Minibinder variants against a universal stress protein

The target is a universal stress protein from Ferroplasmaceae.

Target sequence: MKVLVSYDGSEGAREALKYALELKCTVDEYYIVYVIPTIVGISASFDSYIPQSVYEGQDKTADQILEKAKKVLDKEEAKYELIKISSNGEEIPKIILKTAEEKGINLIVTGTRKLHGFSKLILGSVSSGIIAHSNIPVTVVPPKE

Starting binder sequence: SAYTLSDLIAMLERLRADLAREFAEQLGPPNPEFEENARLARKVLAGLGRIIERLRRERRRRQ

Here is the predicted structure of the unmutated complex.
């Protein structure tokens, strides 16, 4: 099967990737997706004033995040594709789900967080949006104890 | 890490059970005010059920 991991470089995303890799005997290919977020708090009238170095910095950050995932995937000898996508004002869950359809994904894996001092699972806005709108099975990975 | 299909099925069944307990604790008894959160929880658990059944079919095919 084909597995998509929504990977933002967080601890929850790293744990989600490790969990997804335990399935590898049944996985033909992993798709590791990072979506570069839209710059928040800047109106459309100010977009032309954003220095190119800011966009280059976001791109470099995306490359660094995906390189860390690459190291884990290479160590496990998994077959994978790293996917970097700019949001361009679209909602991140929509971009992930569109990518999942285009790649023929059978399972989407996403991470969670614990609140400090709680054992409760925290679904972020991206994870909740994916779950809410997906026709593909989505699982969350509980954080380590 | 050479898991058998039976090992993977057991792993995913445990994950599904753990998530079911966590979601039930967070949501409490059925409550219309939390219906969207309950819907998301049901979708996650149902999705895991579909993956588990896919692996059970694969295990039967290999026997």
């Amino acid at each position: 099967m084909k597995v998509l991991v929504s990977y933002d470089g967080s601890e929850g995303a790293r744990e989600a990737l490790k969990y997804a890799l335990e399935l590898k005997c049944t996985v033909d290919e992993y798709y590791i997706v990072y979506v570069i977020p839209t710059i928040v708090g800047i109106s459309a009238s100010f977009d032309s004033y954003i220095p190119q170095s800011v966009y280059e910095g976001q791109d470099k950050t995306a490359d660094q995040i995906l390189e860390k995932a690459k190291k884990v995937l290479d160590k496990e000898e998994a077959k994978y594709e790293l996917i970097k996508i700019s949001s361009n004002g679209e909602e991140i869950p929509k971009i992930i789900l569109k990518t999942a359809e285009e790649k023929g994904i059978n399972l989407i894996v996403t991470g969670t967080r614990k609140l400090h001092g709680f054992s409760k699972l925290i679904l972020g806005s991206v994870s909740s949006g994916i779950i809410a709108h997906s026709n593909i099975p989505v699982t969350v990975v509980p954080p380590k104890e | 890490s050479a898991y058998t299909l039976s090992d993977l099925i057991a792993m995913l069944e445990r994950l599904r059970a753990d998530l079911a307990r966590e979601f039930a604790e967070q949501l409490g008894p059925p409550n219309p005010e939390f219906e969207e959160n309950a819907r998301l929880a049901r979708k996650v658990l149902a999705g895991l059920g579909r993956i588990i059944e896919r692996l059970r079919r694969e295990r039967r095919r290999r026997q």

All structures and binding changes here are predictions from a computational model, not measurements.

1. Q: With the starting binder as the template, what do methionine 11 to alanine and glutamate 33 to aspartate do? A: They are predicted to be strongly deleterious. In the template, Met11 on helix 1 rests against target Tyr19, Glu22 and Leu23, while loop residue Glu33 has no stable contact. The variant cannot be placed reliably. Lost methionine packing is a plausible cause, though the mutations are not separated.

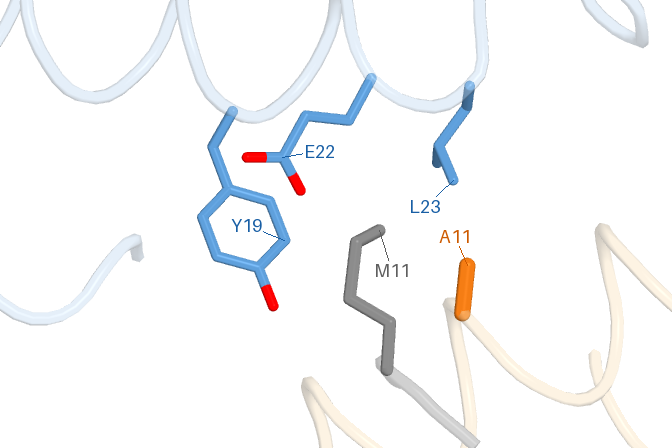
Methionine 11 to alanine beside target Tyr19, Glu22 and Leu23, with the old side chain gray, the new one orange and target residues blue. Dashes in these pictures mark polar contacts in a single prediction; some don't hold up in repeat predictions, and the text doesn't count them.

2. Q: What follows from tyrosine 3 to methionine, glutamate 22 to isoleucine and lysine 43 to arginine? A: Predicted affinity is much lower. In the template, binder Tyr3 meets target Glu22, binder Glu22 meets target Leu121, and Lys43 hydrogen-bonds to the target backbone at Ile131, Ala132 and Ser134. The variant's position is too uncertain to show which change matters.

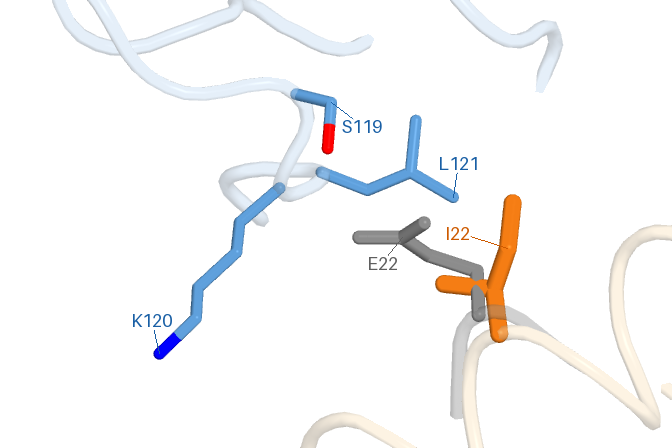
Glutamate 22 to isoleucine, overlaid on the template near target Ser119, Lys120 and Leu121.

3. Q: How does glutamate 22 to isoleucine fare with isoleucine 51 to valine? A: The pair is predicted to boost binding and becomes the template. Binder Ile22 keeps the contact with target Leu121, and Val51 on helix 2 keeps those with target Leu107 and Pro137. A nonpolar side chain may suit Leu121 better than a charged one, but either mutation could be responsible.

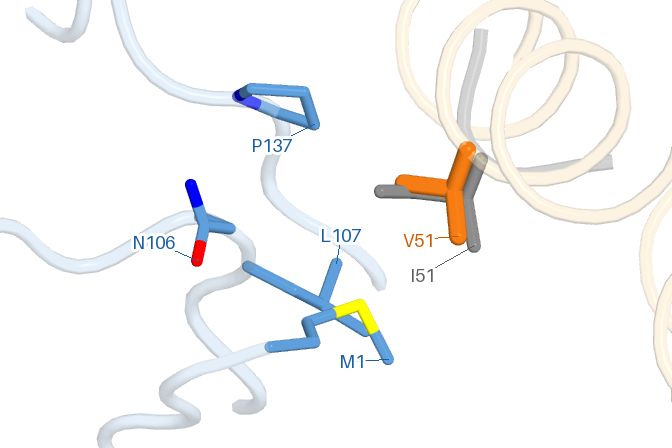
Isoleucine 51 to valine beside target Met1, Asn106, Leu107 and Pro137.

4. Q: What about leucine 15 to isoleucine with arginine 54 to histidine? A: This is predicted to diminish binding sharply. The template's Leu15 lies against target Tyr19 and Pro142, and its Arg54 against target Asn106. No dependable complex emerges for the variant. Altered branching at 15 or shorter reach at 54 could spoil the fit.

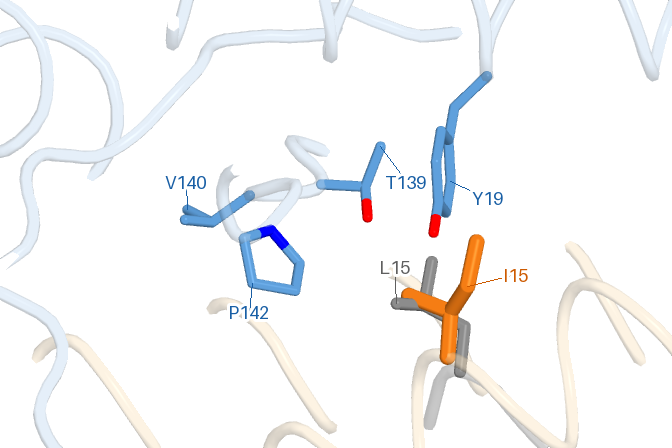
Leucine 15 to isoleucine beside target Tyr19, Thr139, Val140 and Pro142.

5. Q: What is the effect of serine 1 to threonine and glutamate 36 to aspartate? A: Predicted affinity falls steeply. Binder Ser1 only grazes target Lys24, as Glu36 does target Ala132, yet the variant has no clear placement. Such light contacts do not explain the loss.

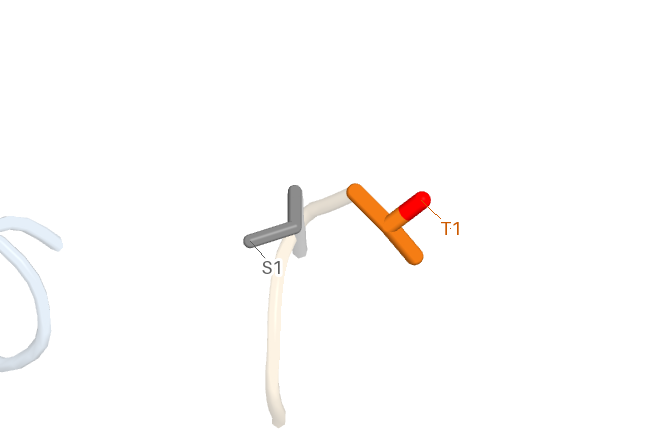
Serine 1 to threonine, overlaid on the template, with no target residue close enough to draw.

6. Q: What does leucine 40 to alanine do? A: It is predicted to be highly deleterious. Leu40 on binder helix 2 nestles against Ser128, Ile131 and Ala132 of a target helix. With alanine, the binding position becomes uncertain, probably because a methyl group cannot fill the space that leucine occupies.

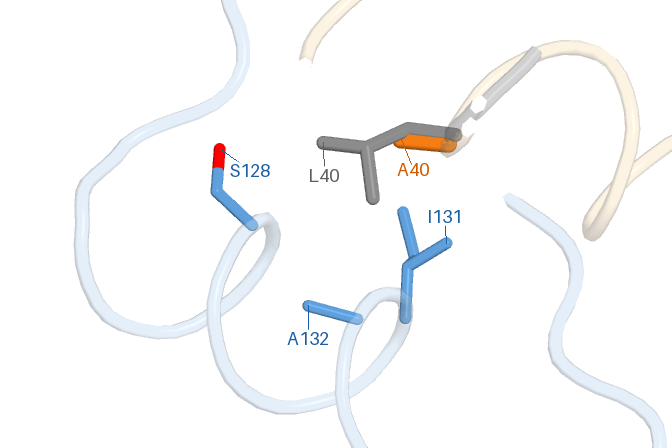
Leucine 40 to alanine, overlaid on the template near target Ser128, Ile131 and Ala132.

7. Q: How do leucine 12 to valine and leucine 15 to lysine fare? A: Predicted affinity is far lower. These helix 1 leucines together cover target Tyr19, Leu23 and Pro142, and the variant gives no trustworthy complex. Shortening one side chain and charging the other probably suits this hydrophobic patch poorly.

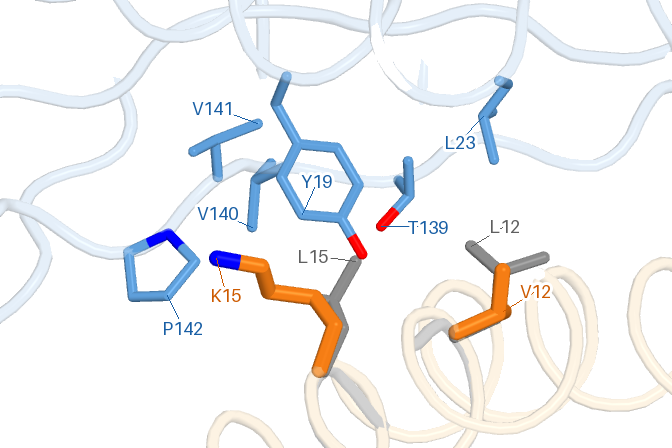
Leucine 12 to valine and leucine 15 to lysine, overlaid on the template near target Tyr19, Leu23 and Thr139 through Pro142.

8. Q: What comes of leucine 48 to tyrosine? A: The mutation is predicted to diminish binding greatly. Leu48 on binder helix 2 sits against Thr139 in a target strand, whereas the tyrosine variant cannot be positioned with confidence. The site may lack room for a rigid aromatic ring.

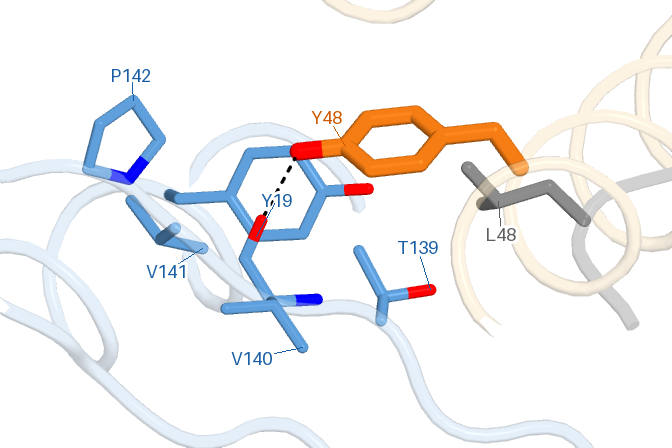
Leucine 48 to tyrosine beside target Tyr19 and Thr139 through Pro142.

9. Q: What happens with leucine 12 to valine, leucine 40 to alanine and leucine 48 to arginine? A: The set is predicted to be severely deleterious. It replaces leucines that contact the target around Leu23, Ile131 and Thr139, respectively, and leaves the complex unresolved. Ala40 alone causes a large predicted loss in trial 6, so the other mutations cannot be judged here.

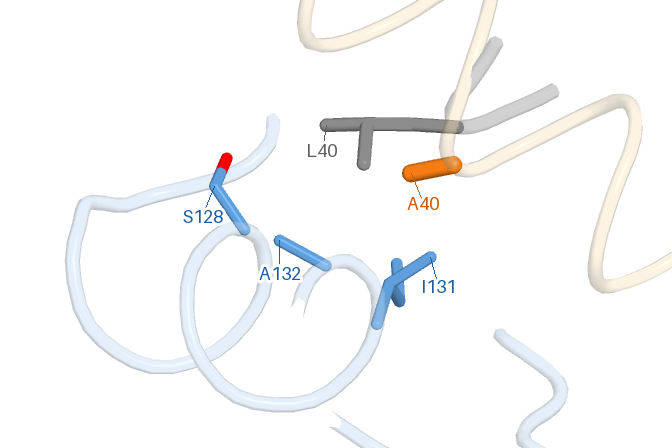
Leucine 40 to alanine, superimposed on the template beside target Ser128, Ile131 and Ala132.

10. Q: What about glutamine 26 to methionine with valine 44 to alanine? A: Predicted affinity drops sharply. Binder Gln26 touches target Lys120 and hydrogen-bonds to the backbone of Leu121, while binder Val44 meets target Ile131. The variant's placement is unreliable. Methionine's side chain cannot donate a hydrogen bond and alanine offers less packing surface, so either could contribute.

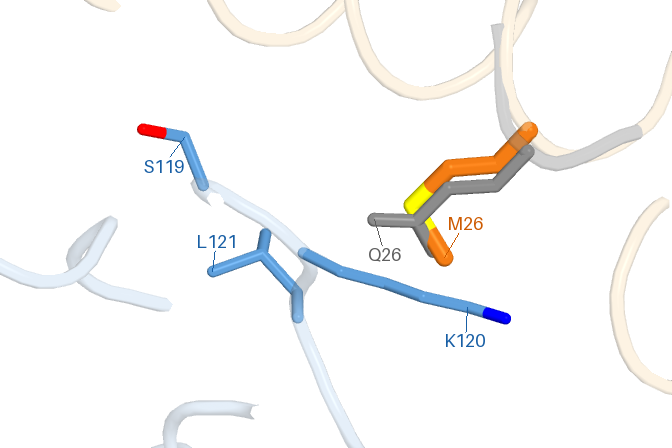
Glutamine 26 to methionine, overlaid on the template near target Ser119, Lys120 and Leu121.

11. Q: How does methionine 11 to threonine fare? A: It is predicted to diminish binding substantially. Binder Met11 contacts target Tyr19, Glu22 and Leu23, and its backbone hydrogen-bonds to Tyr19. Thr11 retains only Leu23. Binder Leu12 also loses target Tyr19, and Arg54 loses target Asn106. A short, polar side chain seems unable to cover this stretch of target helix.

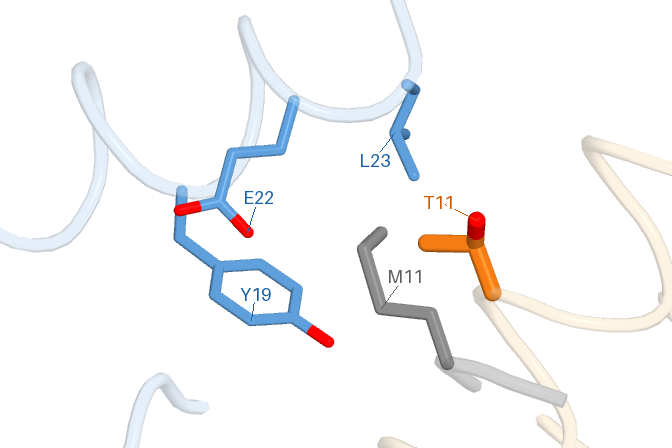
Methionine 11 to threonine beside target Tyr19, Glu22 and Leu23.

12. Q: What does arginine 50 to methionine do? A: Predicted affinity is much lower. Arg50 on binder helix 2 only brushes target Asn135, Ile136 and Pro137, but the variant has no well-defined position. Losing the charge might matter, though the contacts do not account for the result.

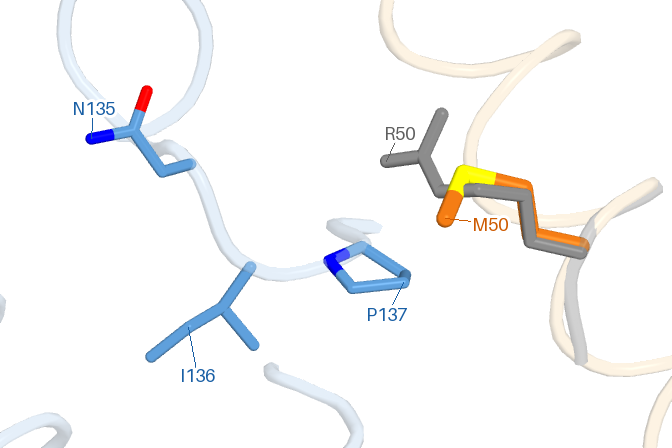
Arginine 50 to methionine, overlaid on the template near target Asn135, Ile136 and Pro137.

13. Q: What follows from tyrosine 3 to methionine, asparagine 37 to glutamate and lysine 43 to arginine? A: They are predicted to be beneficial, and all enter the template. Binder Arg43 keeps lysine's hydrogen bonds to the target backbone at Ile131 and Ser134, and trades the bond to Ala132 for packing. Met3 touches target Glu22 more lightly than tyrosine, position 37 still has no stable contact, and binder Gln26 gains packing against target Leu121. No single mutation can be credited. Met3 and Arg43 also appear in trial 2, so their effect may depend on the surrounding sequence.

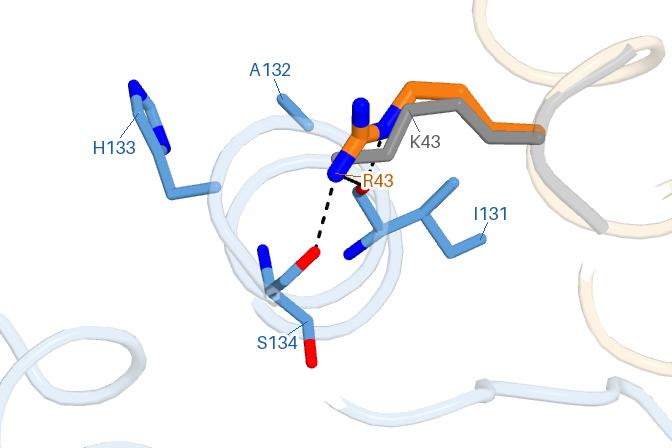
Lysine 43 to arginine beside target Ile131, Ala132, His133 and Ser134.

14. Q: How do phenylalanine 23 to tryptophan, glutamine 26 to aspartate and valine 44 to isoleucine fare? A: Predicted affinity is lower. Binder Trp23 and Ile44 both gain packing against target Val140, but Asp26 loses glutamine's contacts with target Lys120 and Leu121, including the hydrogen bond. Releasing that target loop may outweigh the added packing.

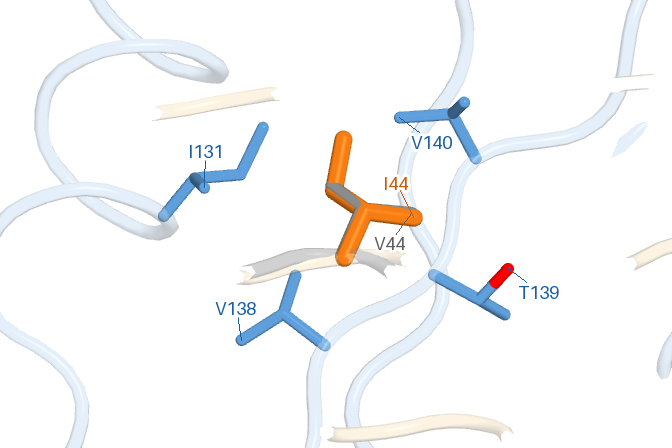
Valine 44 to isoleucine beside target Ile131, Val138, Thr139 and Val140.

15. Q: What comes of leucine 8 to alanine? A: It is predicted to boost binding and joins the template. Leu8 on binder helix 1 presses against target Leu23, Cys25 and Thr26, which alanine scarcely reaches. Meanwhile, binder Val51 gains contact with target Met1 and Leu107. The smaller residue may let helix 2 settle more closely.

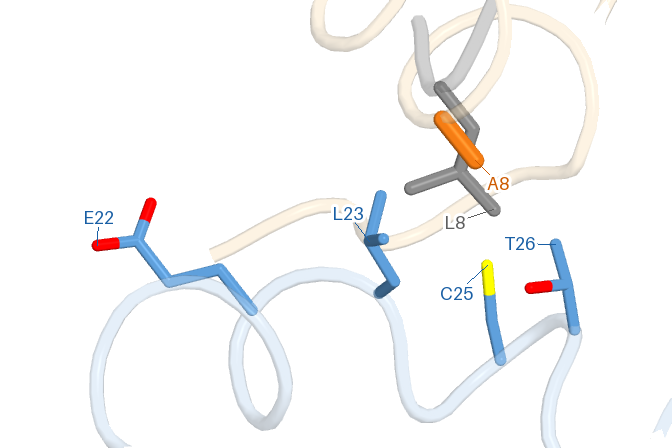
Leucine 8 to alanine beside target Glu22, Leu23, Cys25 and Thr26.

16. Q: What happens with serine 1 to asparagine, arginine 43 to histidine and valine 51 to methionine? A: The combination is predicted to be deleterious. Binder Asn1 loses target Glu22, and His43 keeps the hydrogen bonds but loses target Ala132. Met51 gives up target Leu107 and Pro137 while picking up Asn106. Binder Leu40 and Arg50 also lose contacts, although Leu15 gains target Thr139. The longer residue at 51 may shift the binder, but its effect is not isolated.

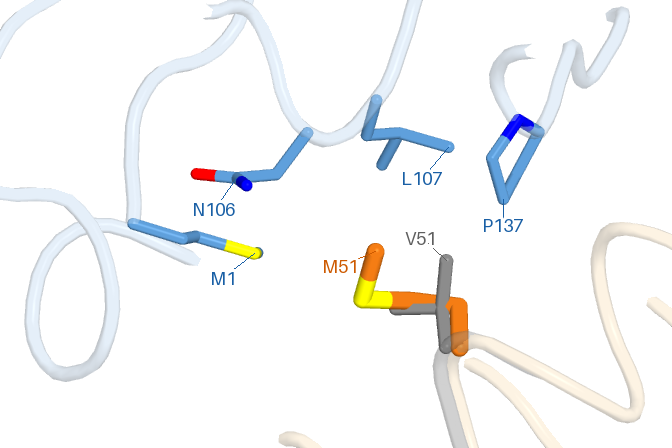
Valine 51 to methionine beside target Met1, Asn106, Leu107 and Pro137.

17. Q: What does arginine 43 to valine do? A: It is predicted to be neutral, and the template keeps arginine. Valine still meets target Ile131 but loses Ala132 and the hydrogen bonds to the target backbone. Binder Leu15 loses target Pro142, and Leu40 loses target Leu123. The bonds may add little overall, perhaps because polar groups must shed water to form them.

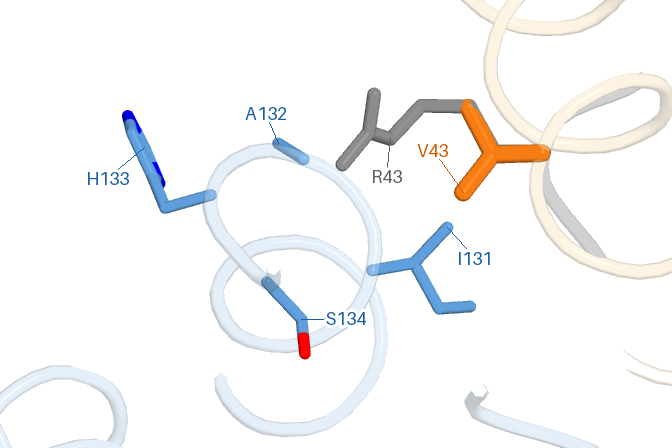
Arginine 43 to valine beside target Ile131, Ala132, His133 and Ser134.

18. Q: What about alanine 2 to proline, methionine 11 to leucine and valine 44 to isoleucine? A: Predicted affinity is about the same, so the template stands. Binder Leu11 reproduces methionine's contacts, and Ile44 adds target Val140. Pro2, which has no backbone NH, loses alanine's hydrogen bond to the backbone of target Glu22. These effects may be small or may cancel.

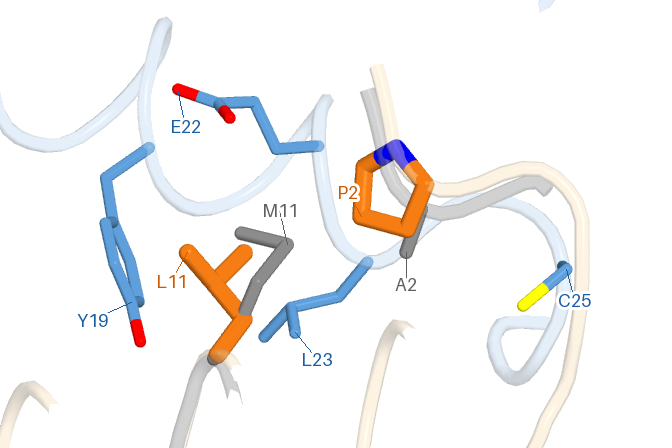
Methionine 11 to leucine and alanine 2 to proline beside target Tyr19, Glu22, Leu23 and Cys25.

19. Q: How do leucine 48 to phenylalanine and arginine 50 to phenylalanine fare? A: They are predicted to diminish binding greatly. The rings keep contact with target Thr139 and Pro137, respectively. However, binder Met11 loses its hydrogen bond to target Tyr19, and Val51 loses target Met1 and Pro137. Although binder Val44 and Arg54 gain contacts, the added bulk appears to disturb the wider fit.

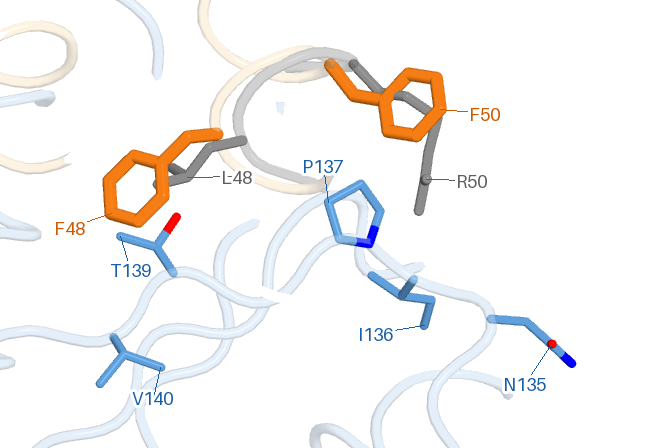
Leucine 48 and arginine 50, each to phenylalanine, beside target Asn135, Ile136, Pro137, Thr139 and Val140.

The best design is the template from trial 15, with far higher predicted affinity than the start. It carries tyrosine 3 to methionine, leucine 8 to alanine, glutamate 22 to isoleucine, asparagine 37 to glutamate, lysine 43 to arginine and isoleucine 51 to valine.

Final binder sequence: SAMTLSDAIAMLERLRADLARIFAEQLGPPNPEFEEEARLARRVLAGLGRVIERLRRERRRRQ

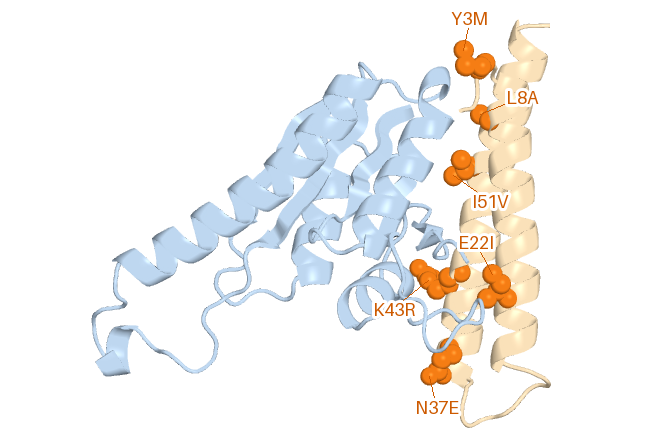
The final complex, with the target pale blue, the binder pale orange and side chains that differ from the start as orange spheres.

The predictions favor a binder whose two helices present closely fitted, mostly aliphatic side chains. On helix 1, they favor methionine, or possibly leucine, at 11 and leucines at 12 and 15, covering target Tyr19, Leu23 and Pro142. Alanine is preferred to leucine at 8. Binder Ile22 and Gln26 appear to suit the target loop around Leu121, though both are tested only in combinations.

On helix 2, they favor Leu40 against target Ile131 and its neighbors, Leu48 against target Thr139, and Arg50 and a compact Val51 near target Pro137. Position 43 accepts either arginine or valine.

The clearest things to avoid are threonine at 11, alanine at 40, tyrosine at 48 and methionine at 50, each predicted to be strongly deleterious alone. Combined mutations suggest similar caution about replacing binder Leu15 or Gln26, or adding bulk at 48 or 51.